# An antibody Fv against a CSD domain-containing protein

Target sequence: MPTGTVKWFNTTKGYGFIAPEGGGSDVFVHISAVERSGLTGLADDQKVSFELAEGRDGRQMASDLKLL

Starting Fv, heavy and light chains: VH: QVQLLESGGKLVKPGGSLRLSCAASGFTIDDYLMIWIRQAPGKGLEWISYIFADLDVGIYADSLMGRFTISRDNAKNSLYLQMNSLRTEDTAVYYCARRKLQRNSKGESETFIDHWGQGTLVTVSS VL: DIVMTQSPLSLPVTPGEPASISCRSSQSLLSTNGKTYFEWYLQKPGQSPQLLIYLVSKRYSGVPDRFSGSGSGTDFTLKISRVEAEDAGVYYCMQMNIRSITFGGGTKVEIK

Backbone model:
Amino acid sequence: MPTGTVKWFNTTKGYGFIAPEGGGSDVFVHISAVERSGLTGLADDQKVSFELAEGRDGRQMASDLKLL
Amino acid sequence: QVQLLESGGKLVKPGGSLRLSCAASGFTIDDYLMIWIRQAPGKGLEWISYIFADLDVGIYADSLMGRFTISRDNAKNSLYLQMNSLRTEDTAVYYCARRKLQRNSKGESETFIDHWGQGTLVTVSS
Amino acid sequence: DIVMTQSPLSLPVTPGEPASISCRSSQSLLSTNGKTYFEWYLQKPGQSPQLLIYLVSKRYSGVPDRFSGSGSGTDFTLKISRVEAEDAGVYYCMQMNIRSITFGGGTKVEIK
């Protein structure tokens, strides 16, 4: 199960980024995935677990978020 | 046949605003990640922004400092770039580009920019 | 931000000779899915850029097999085994991650 630390999340813009544990490129998270996970937003530096889902353009995005 | 046609480039004064258009044909623009890239005269390629397929979210180069907005109109099958607070450094040919998704023989997703428009020239000068 | 540094800036080549272009990234381009989203583009004089190589080493449809890409991590190379007159132009490396797209500064290949 992938884990990471929220770099930032902007509720007005409706998206943010997670720094994955172990390095690598940041993971995009859309507010719709946050809301489907039962959350209203993500705080900077919040540790989370998540799944990776593939968008229509082939880019992987965070889903099924849980606060750790 | 896939085609991308940029338009709207012209001479504008510093501090002005301009909206560029990119008309797409031969595909549905909402199905693809779409990109704006510019090239100042005699210089290299510089990424400006992209917009996700099927999401109304644009990601921007940090150097733009919030001056530009990417958008899409699915009814017109067109991509736009709204440019505000223009500076002489924004003088460039502006290209739109399509990032295609395909699956390889192993079923893995592969992406790359497969089409570029011909570009539209924006000149920012007094 | 990822910086992409190409060398050389200018590469005069005699027709029929090999050419090699280097691109170095300021950090690893390996994505969490194990793929490296690194590409080579050619801009011929007066034209828009065109794709040559994607995923480090895969040739795009219609690209001649004299073009080959290699590398991993931070170091990448484009090779042309036998340069032809039509290969003249500016070559750009490019990376894409979810946060940004970055081009190298370009390598101008001139036919002598």

The site on this cold-shock domain (CSD) protein includes an aromatic strand surface (Tyr15, Phe17, Phe28, His30), a charged stretch from Glu54 to Arg59, and a hydrophobic patch (Pro20, Phe50, Leu52). Binder residues are labelled heavy-chain or light-chain, and unlabelled residues belong to the target. Numbering runs sequentially along each chain.

All structures and outcomes here are computed, so treat them as plausible estimates rather than measurements. Each step mutates the incumbent, the best design so far.

## The aromatic surface and neighbouring loop

Step 1. Are heavy-chain A53N and light-chain Y37S, N97D and I98Q likely to reinforce the interaction?

Prediction: No, they likely undermine it severely. Before mutation, heavy-chain Ala53 hydrogen-bonds to Asp57, and light-chain Ile98 rests against Phe17, Phe28 and Arg59. Polar glutamine may suit those rings poorly, but the variant cannot be placed reliably, so its contacts are unknown.

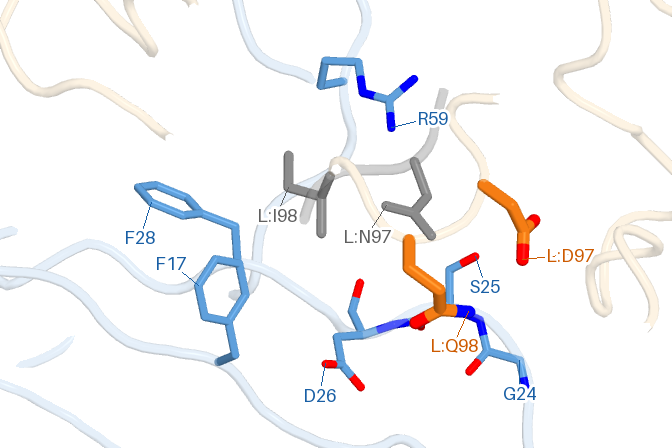
Light-chain I98Q and N97D overlaid on the earlier pose near Phe17, Ser25 and Phe28, with old side chains gray, new ones orange and target residues blue. Throughout, dashed lines are the polar contacts of just the one model drawn; some don't hold up in repeat predictions, and the text doesn't count them.

Step 2. Would swapping the incumbent for the heavy-chain D30G, L33T and light-chain I98A variant improve our hit?

Prediction: No, a setback. Heavy-chain Thr33 only grazes Asp57, where leucine packed, and heavy-chain Ala53 loses its hold there too. Light-chain Ala98 trades the aromatic rings for Ser25 and a backbone hydrogen bond to Arg59. New hydrogen bonds elsewhere apparently fail to compensate.

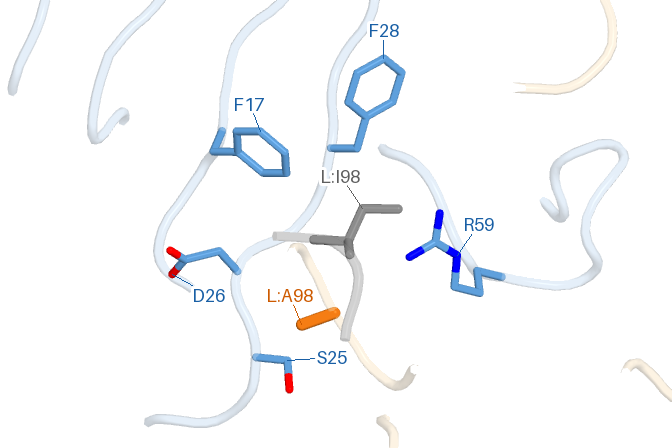
Light-chain I98A beside Phe17, Ser25, Phe28 and Arg59.

Step 3. Does the heavy-chain D31R, G58E and S109T variant show enhanced predicted affinity over the incumbent?

Prediction: No, greatly diminished. The salt bridge from heavy-chain Asp31 to Arg56 becomes a pairing of positive charges, which probably repel. Heavy-chain Thr109 touches Gly58 instead of bonding to Glu54. Heavy-chain Glu58 gains a backbone hydrogen bond to Tyr15, but heavy-chain Ala53 again releases Asp57.

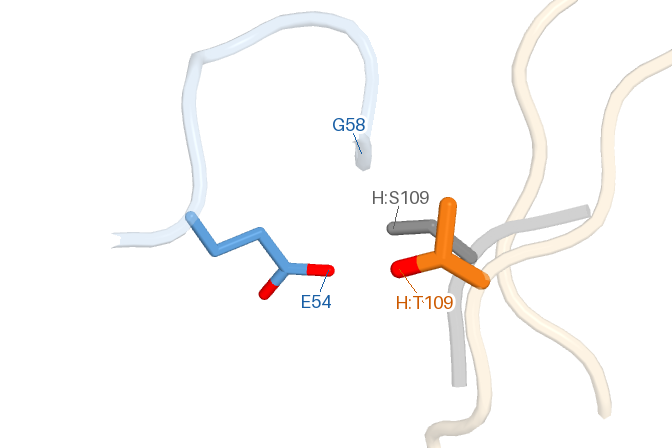
Heavy-chain S109T near Glu54 and Gly58, with the old binder overlaid on the new pose.

Step 4. Would heavy-chain L55A and T111N with light-chain T32W and I98Y be a gain or a loss for modelled binding?

Prediction: A large loss. No dependable pose emerges. Alanine may be too short to replace heavy-chain Leu55 against His30 and Met61, and the new light-chain rings may crowd the interface.

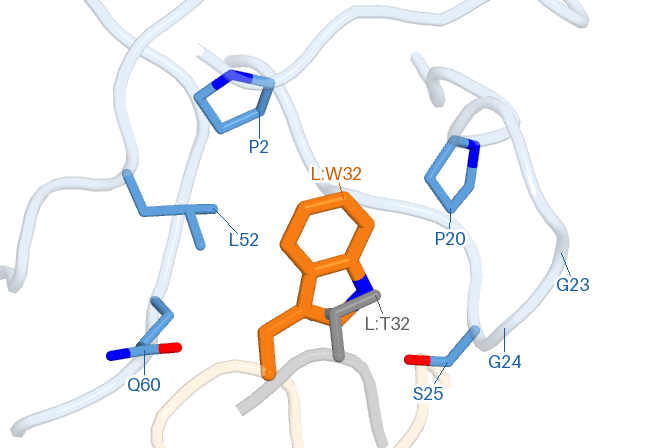
Light-chain T32W near Pro20, Ser25, Leu52 and Gln60.

Step 5. Is the heavy-chain F52M, G58F and light-chain N97Y variant expected to bind less well than the incumbent?

Prediction: Yes, far less well. Heavy-chain Met52 still meets Phe28, though without ring-to-ring contact, and heavy-chain Phe58 only brushes Tyr15. Light-chain Tyr97 gains packing on Ser25. The cost may lie nearby, where heavy-chain Ala53 leaves Asp57 and heavy-chain Val57 trades Phe28 for His30.

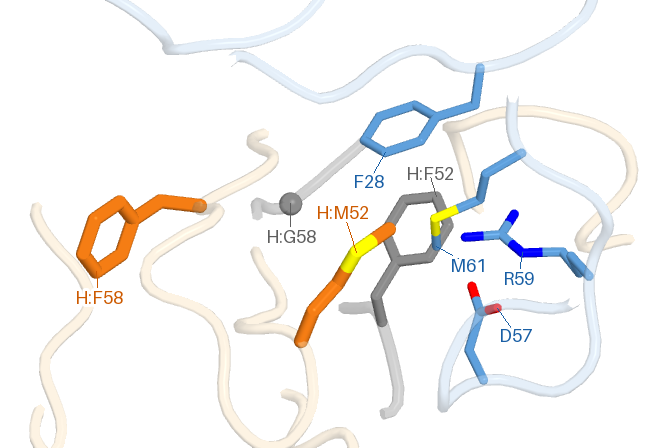
Heavy-chain F52M and G58F, shown with Phe28, Asp57, Arg59 and Met61.

## The hydrophobic patch and central contacts

Step 6. Are heavy-chain V57I and T111N with light-chain T32L likely to reinforce the interaction?

Prediction: Yes, likely reinforced, and this variant becomes the incumbent. Light-chain Leu32 settles against Pro20, Phe50 and Leu52, a nonpolar patch that threonine only skimmed. Heavy-chain Asn111 gains a hydrogen bond to the Asp57 backbone, while heavy-chain Ile57 keeps valine's contacts with Tyr15 and Phe28. The new packing and bond may both help, but neither is tested alone.

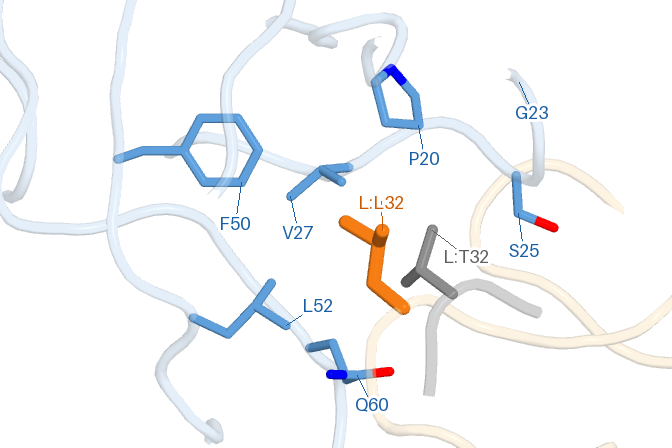
Light-chain T32L beside Pro20, Phe50 and Leu52.

Step 7. Would adopting heavy-chain D31N, L33N, F52Y and R103Y improve our hit?

Prediction: No, a major setback. The mutations remove the charges that pair heavy-chain Asp31 with Arg56 and heavy-chain Arg103 with Glu54. That is a plausible cause, although there is no trustworthy pose to inspect.

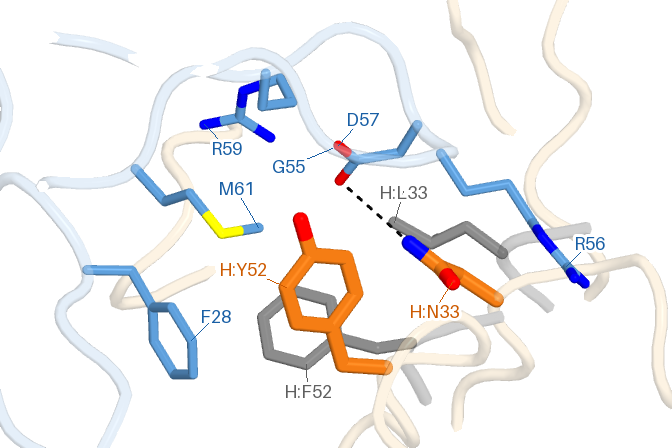
Heavy-chain F52Y and L33N near Phe28, Asp57 and Arg59.

Step 8. Do heavy-chain F52W and N111I with light-chain L32F and N33K enhance computed affinity?

Prediction: No, it falls sharply. Heavy-chain Ile111 has no side-chain amide to bond to Asp57. Light-chain Phe32 exchanges Pro20 and Phe50 for Pro2, suggesting a poorer fit than leucine. Heavy-chain Trp52 reaches Asp57 as heavy-chain Leu33 loses it, and light-chain Lys33 stays on Gln60.

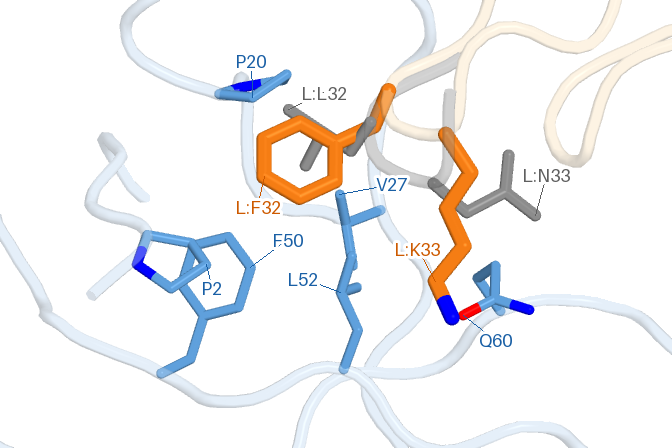
Light-chain L32F and N33K near Pro2, Pro20, Leu52 and Gln60.

Step 9. Would heavy-chain F52I and A53T with light-chain L32V and R99K be a gain or a loss for predicted binding?

Prediction: A large loss. Heavy-chain Thr53 gives up the Asp57 bond, heavy-chain Ile52 keeps Phe28 but loses Arg59, and the shorter light-chain Val32 reaches only Leu52. Light-chain Lys99 preserves arginine's contacts, including a salt bridge to Asp26, so it seems the least likely cause.

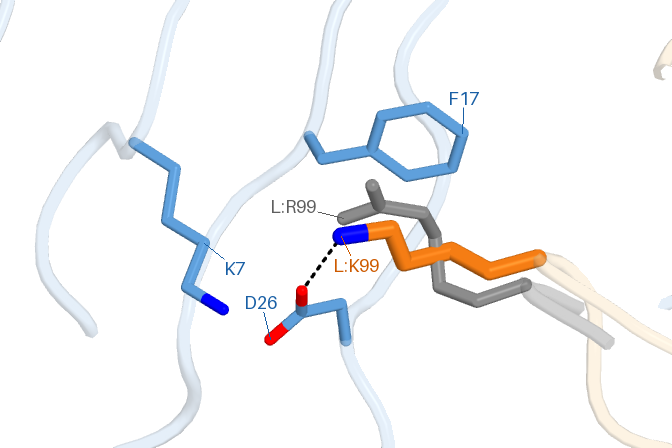
Light-chain R99K beside Lys7, Phe17 and Asp26.

## Around Glu54 and the exposed rings

Step 10. Is the heavy-chain L55A, I57N, L101Y and light-chain S31Y variant expected to bind less well than the incumbent?

Prediction: Yes, much less well. In the incumbent, heavy-chain Leu55 and heavy-chain Ile57 together cover Tyr15, Phe28 and His30. Shrinking one and making the other polar probably strips that cover, though the variant's placement is uncertain.

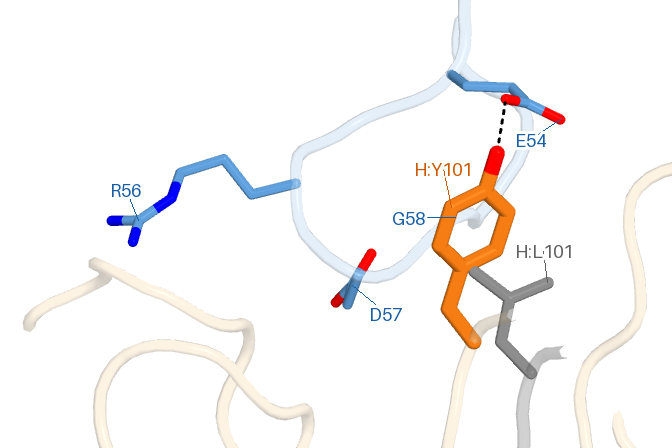
Heavy-chain L101Y near Glu54, Asp57 and Gly58.

Step 11. Are heavy-chain D54W, I57M, L101K and R103H likely to reinforce the interaction?

Prediction: No, likely much undermined. Heavy-chain Lys101 gains a salt bridge to Glu54, but heavy-chain His103 loses one. Heavy-chain Trp54 cannot keep aspartate's bridge to Arg59, and heavy-chain Asn111 releases Asp57. These polar losses seem to outweigh the added contact between heavy-chain Met57 and His30.

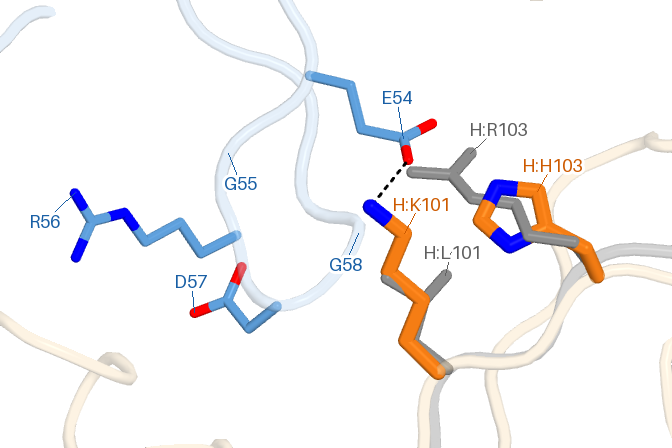
Heavy-chain L101K and R103H beside the stretch from Glu54 to Gly58.

Step 12. Would swapping the incumbent for the light-chain L32I, N97R and R99F variant improve our hit?

Prediction: No, a large setback. Light-chain Ile32 keeps only Leu52, suggesting that branching matters as well as size. Light-chain Phe99 reaches Phe28 and Arg59 but forfeits the Asp26 salt bridge. A new hydrogen bond from light-chain Arg97 to Ser25 does not rescue the variant.

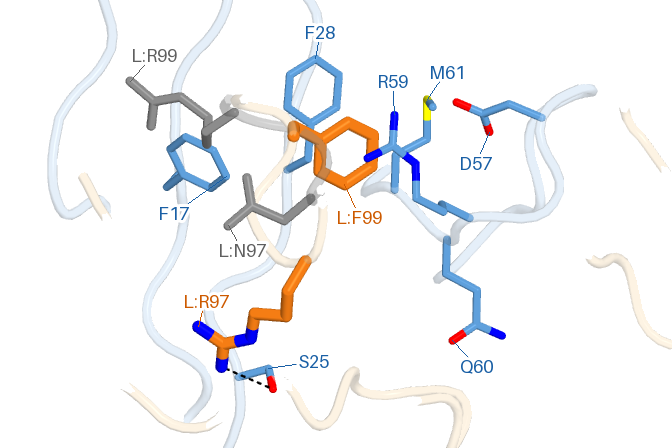
Light-chain R99F and N97R near Phe17, Ser25 and Phe28, with the old binder overlaid on the new pose.

Step 13. Do heavy-chain F52Y and G58E with light-chain S31I enhance predicted affinity?

Prediction: No, it is greatly diminished. Of the replaced residues, only heavy-chain Phe52 sits firmly on the target, against Phe28 and Arg59. An added hydroxyl may fit badly there, but without a reliable pose the cause remains open.

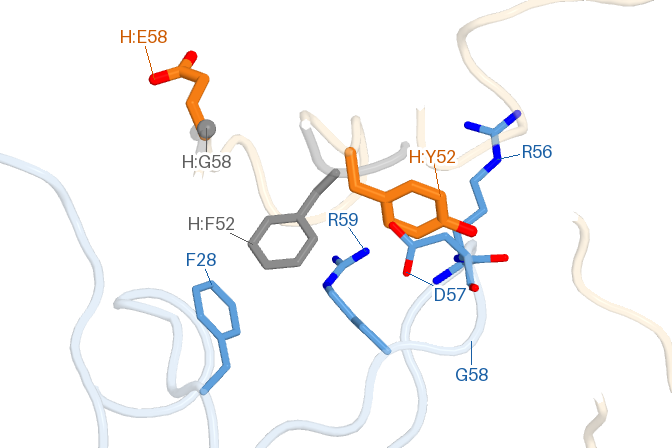
Heavy-chain F52Y and G58E overlaid on the earlier pose, with Phe28, Asp57 and Arg59.

Step 14. Would heavy-chain L55I and L101S with light-chain S31Q and I98A be a gain or a loss for modelled binding?

Prediction: A gain, and these mutations are carried forward. Heavy-chain Ile55 keeps His30 and trades Phe28 and Arg59 for Met61. Heavy-chain Ser101 retains Asp57 but leaves Gly58, whose backbone now takes the bond from heavy-chain Asn111. Light-chain Gln31 grazes Ser25, and light-chain Ala98 merely brushes the rings that isoleucine covered. These contacts do not clearly explain the improvement.

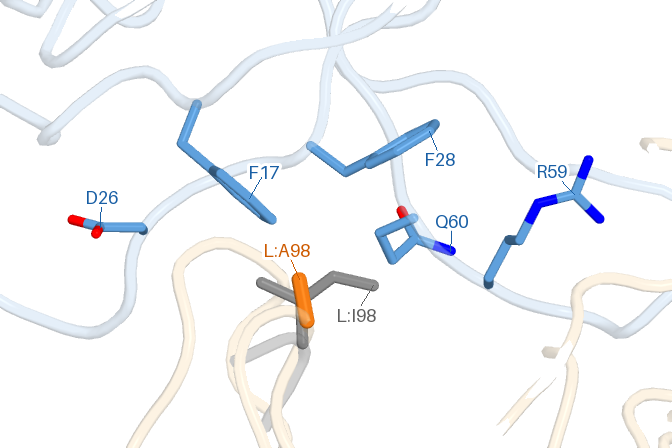
Light-chain I98A beside Phe17, Asp26 and Phe28.

## The strand surface and its edges

Step 15. Is the heavy-chain I57V plus light-chain A98V and R99F variant expected to bind less well than the incumbent?

Prediction: Yes, far less well. Heavy-chain Val57 keeps Tyr15 and Phe28, light-chain Phe99 keeps Phe17, and light-chain Val98 gains packing on Phe28. Heavy-chain Asn111 loses its Gly58 bond, but the contacts otherwise offer little to explain so large a drop.

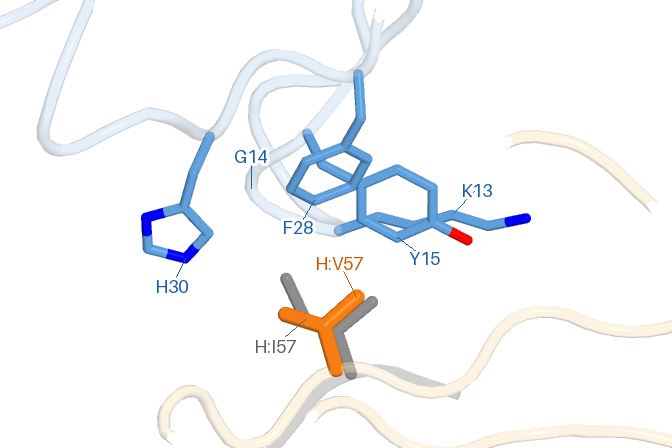
Heavy-chain I57V near Tyr15, Phe28 and His30.

Step 16. Are heavy-chain S101V, R103K and S109T likely to reinforce the interaction?

Prediction: No, likely left about as it is, so the incumbent stays. Heavy-chain Lys103 loses the Glu54 salt bridge, while heavy-chain Thr109 keeps its hydrogen bond there and adds packing, perhaps compensating. Heavy-chain Val101 touches Asp57 as serine did.

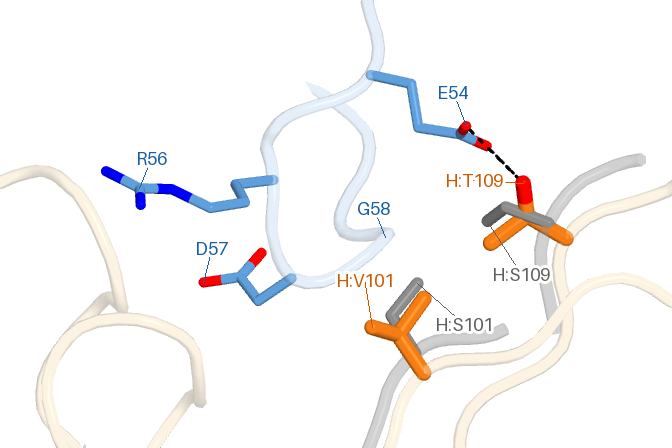
Heavy-chain S101V and S109T near Glu54 and Asp57.

Step 17. Would adopting heavy-chain D54W and N111R with light-chain L32V improve our hit?

Prediction: No, a severe setback. Heavy-chain Trp54 still touches Arg56 but loses the salt bridge, and light-chain Val32 trades Phe50 for Val27. Heavy-chain Arg111 keeps the Gly58 bond and adds packing, though its positive charge may be unwelcome beside Arg59.

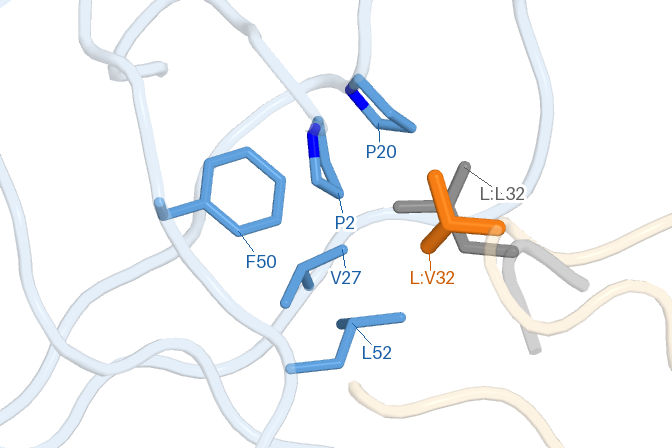
Light-chain L32V beside Pro20, Val27, Phe50 and Leu52.

## What this target wants

The best design comes from step 14 and is predicted to bind far better than the start. It carries heavy-chain L55I, V57I, L101S and T111N with light-chain S31Q, T32L and I98A.

Final sequence: VH: QVQLLESGGKLVKPGGSLRLSCAASGFTIDDYLMIWIRQAPGKGLEWISYIFADIDIGIYADSLMGRFTISRDNAKNSLYLQMNSLRTEDTAVYYCARRKSQRNSKGESENFIDHWGQGTLVTVSS VL: DIVMTQSPLSLPVTPGEPASISCRSSQSLLQLNGKTYFEWYLQKPGQSPQLLIYLVSKRYSGVPDRFSGSGSGTDFTLKISRVEAEDAGVYYCMQMNARSITFGGGTKVEIK

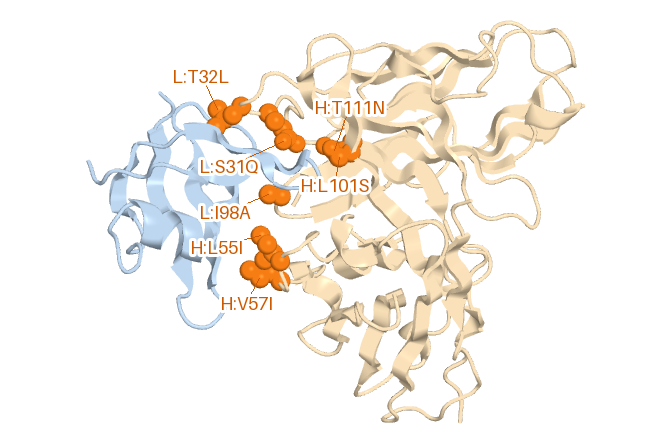
The whole final complex, with the target pale blue, the binder pale orange and side chains that differ from the start as orange spheres.

Because mutations always come in groups, preferences at single positions are inferences. On the aromatic surface, the predictions favor heavy-chain Phe52 against Phe28, flanked by aliphatic side chains at heavy-chain positions 55 and 57, with light-chain Arg99 on Phe17. On the hydrophobic patch they favor light-chain Leu32, the only residue tried there that is seen to span Pro20, Phe50 and Leu52.

Along the charged stretch, they favor acidic residues at heavy-chain positions 31 and 54 facing Arg56, a small heavy-chain Ala53 bonded to Asp57, and heavy-chain Asn111 bonded to the loop backbone. Glu54 takes polar partners at heavy-chain positions 103 and 109, with some latitude. Light-chain Ala98 appears in both a gain and a loss, so its own value is unsettled.

The predictions argue against placing positive charge beside Arg56, replacing heavy-chain Phe52 or light-chain Leu32, and giving up hydrogen bonds to the loop for extra bulk.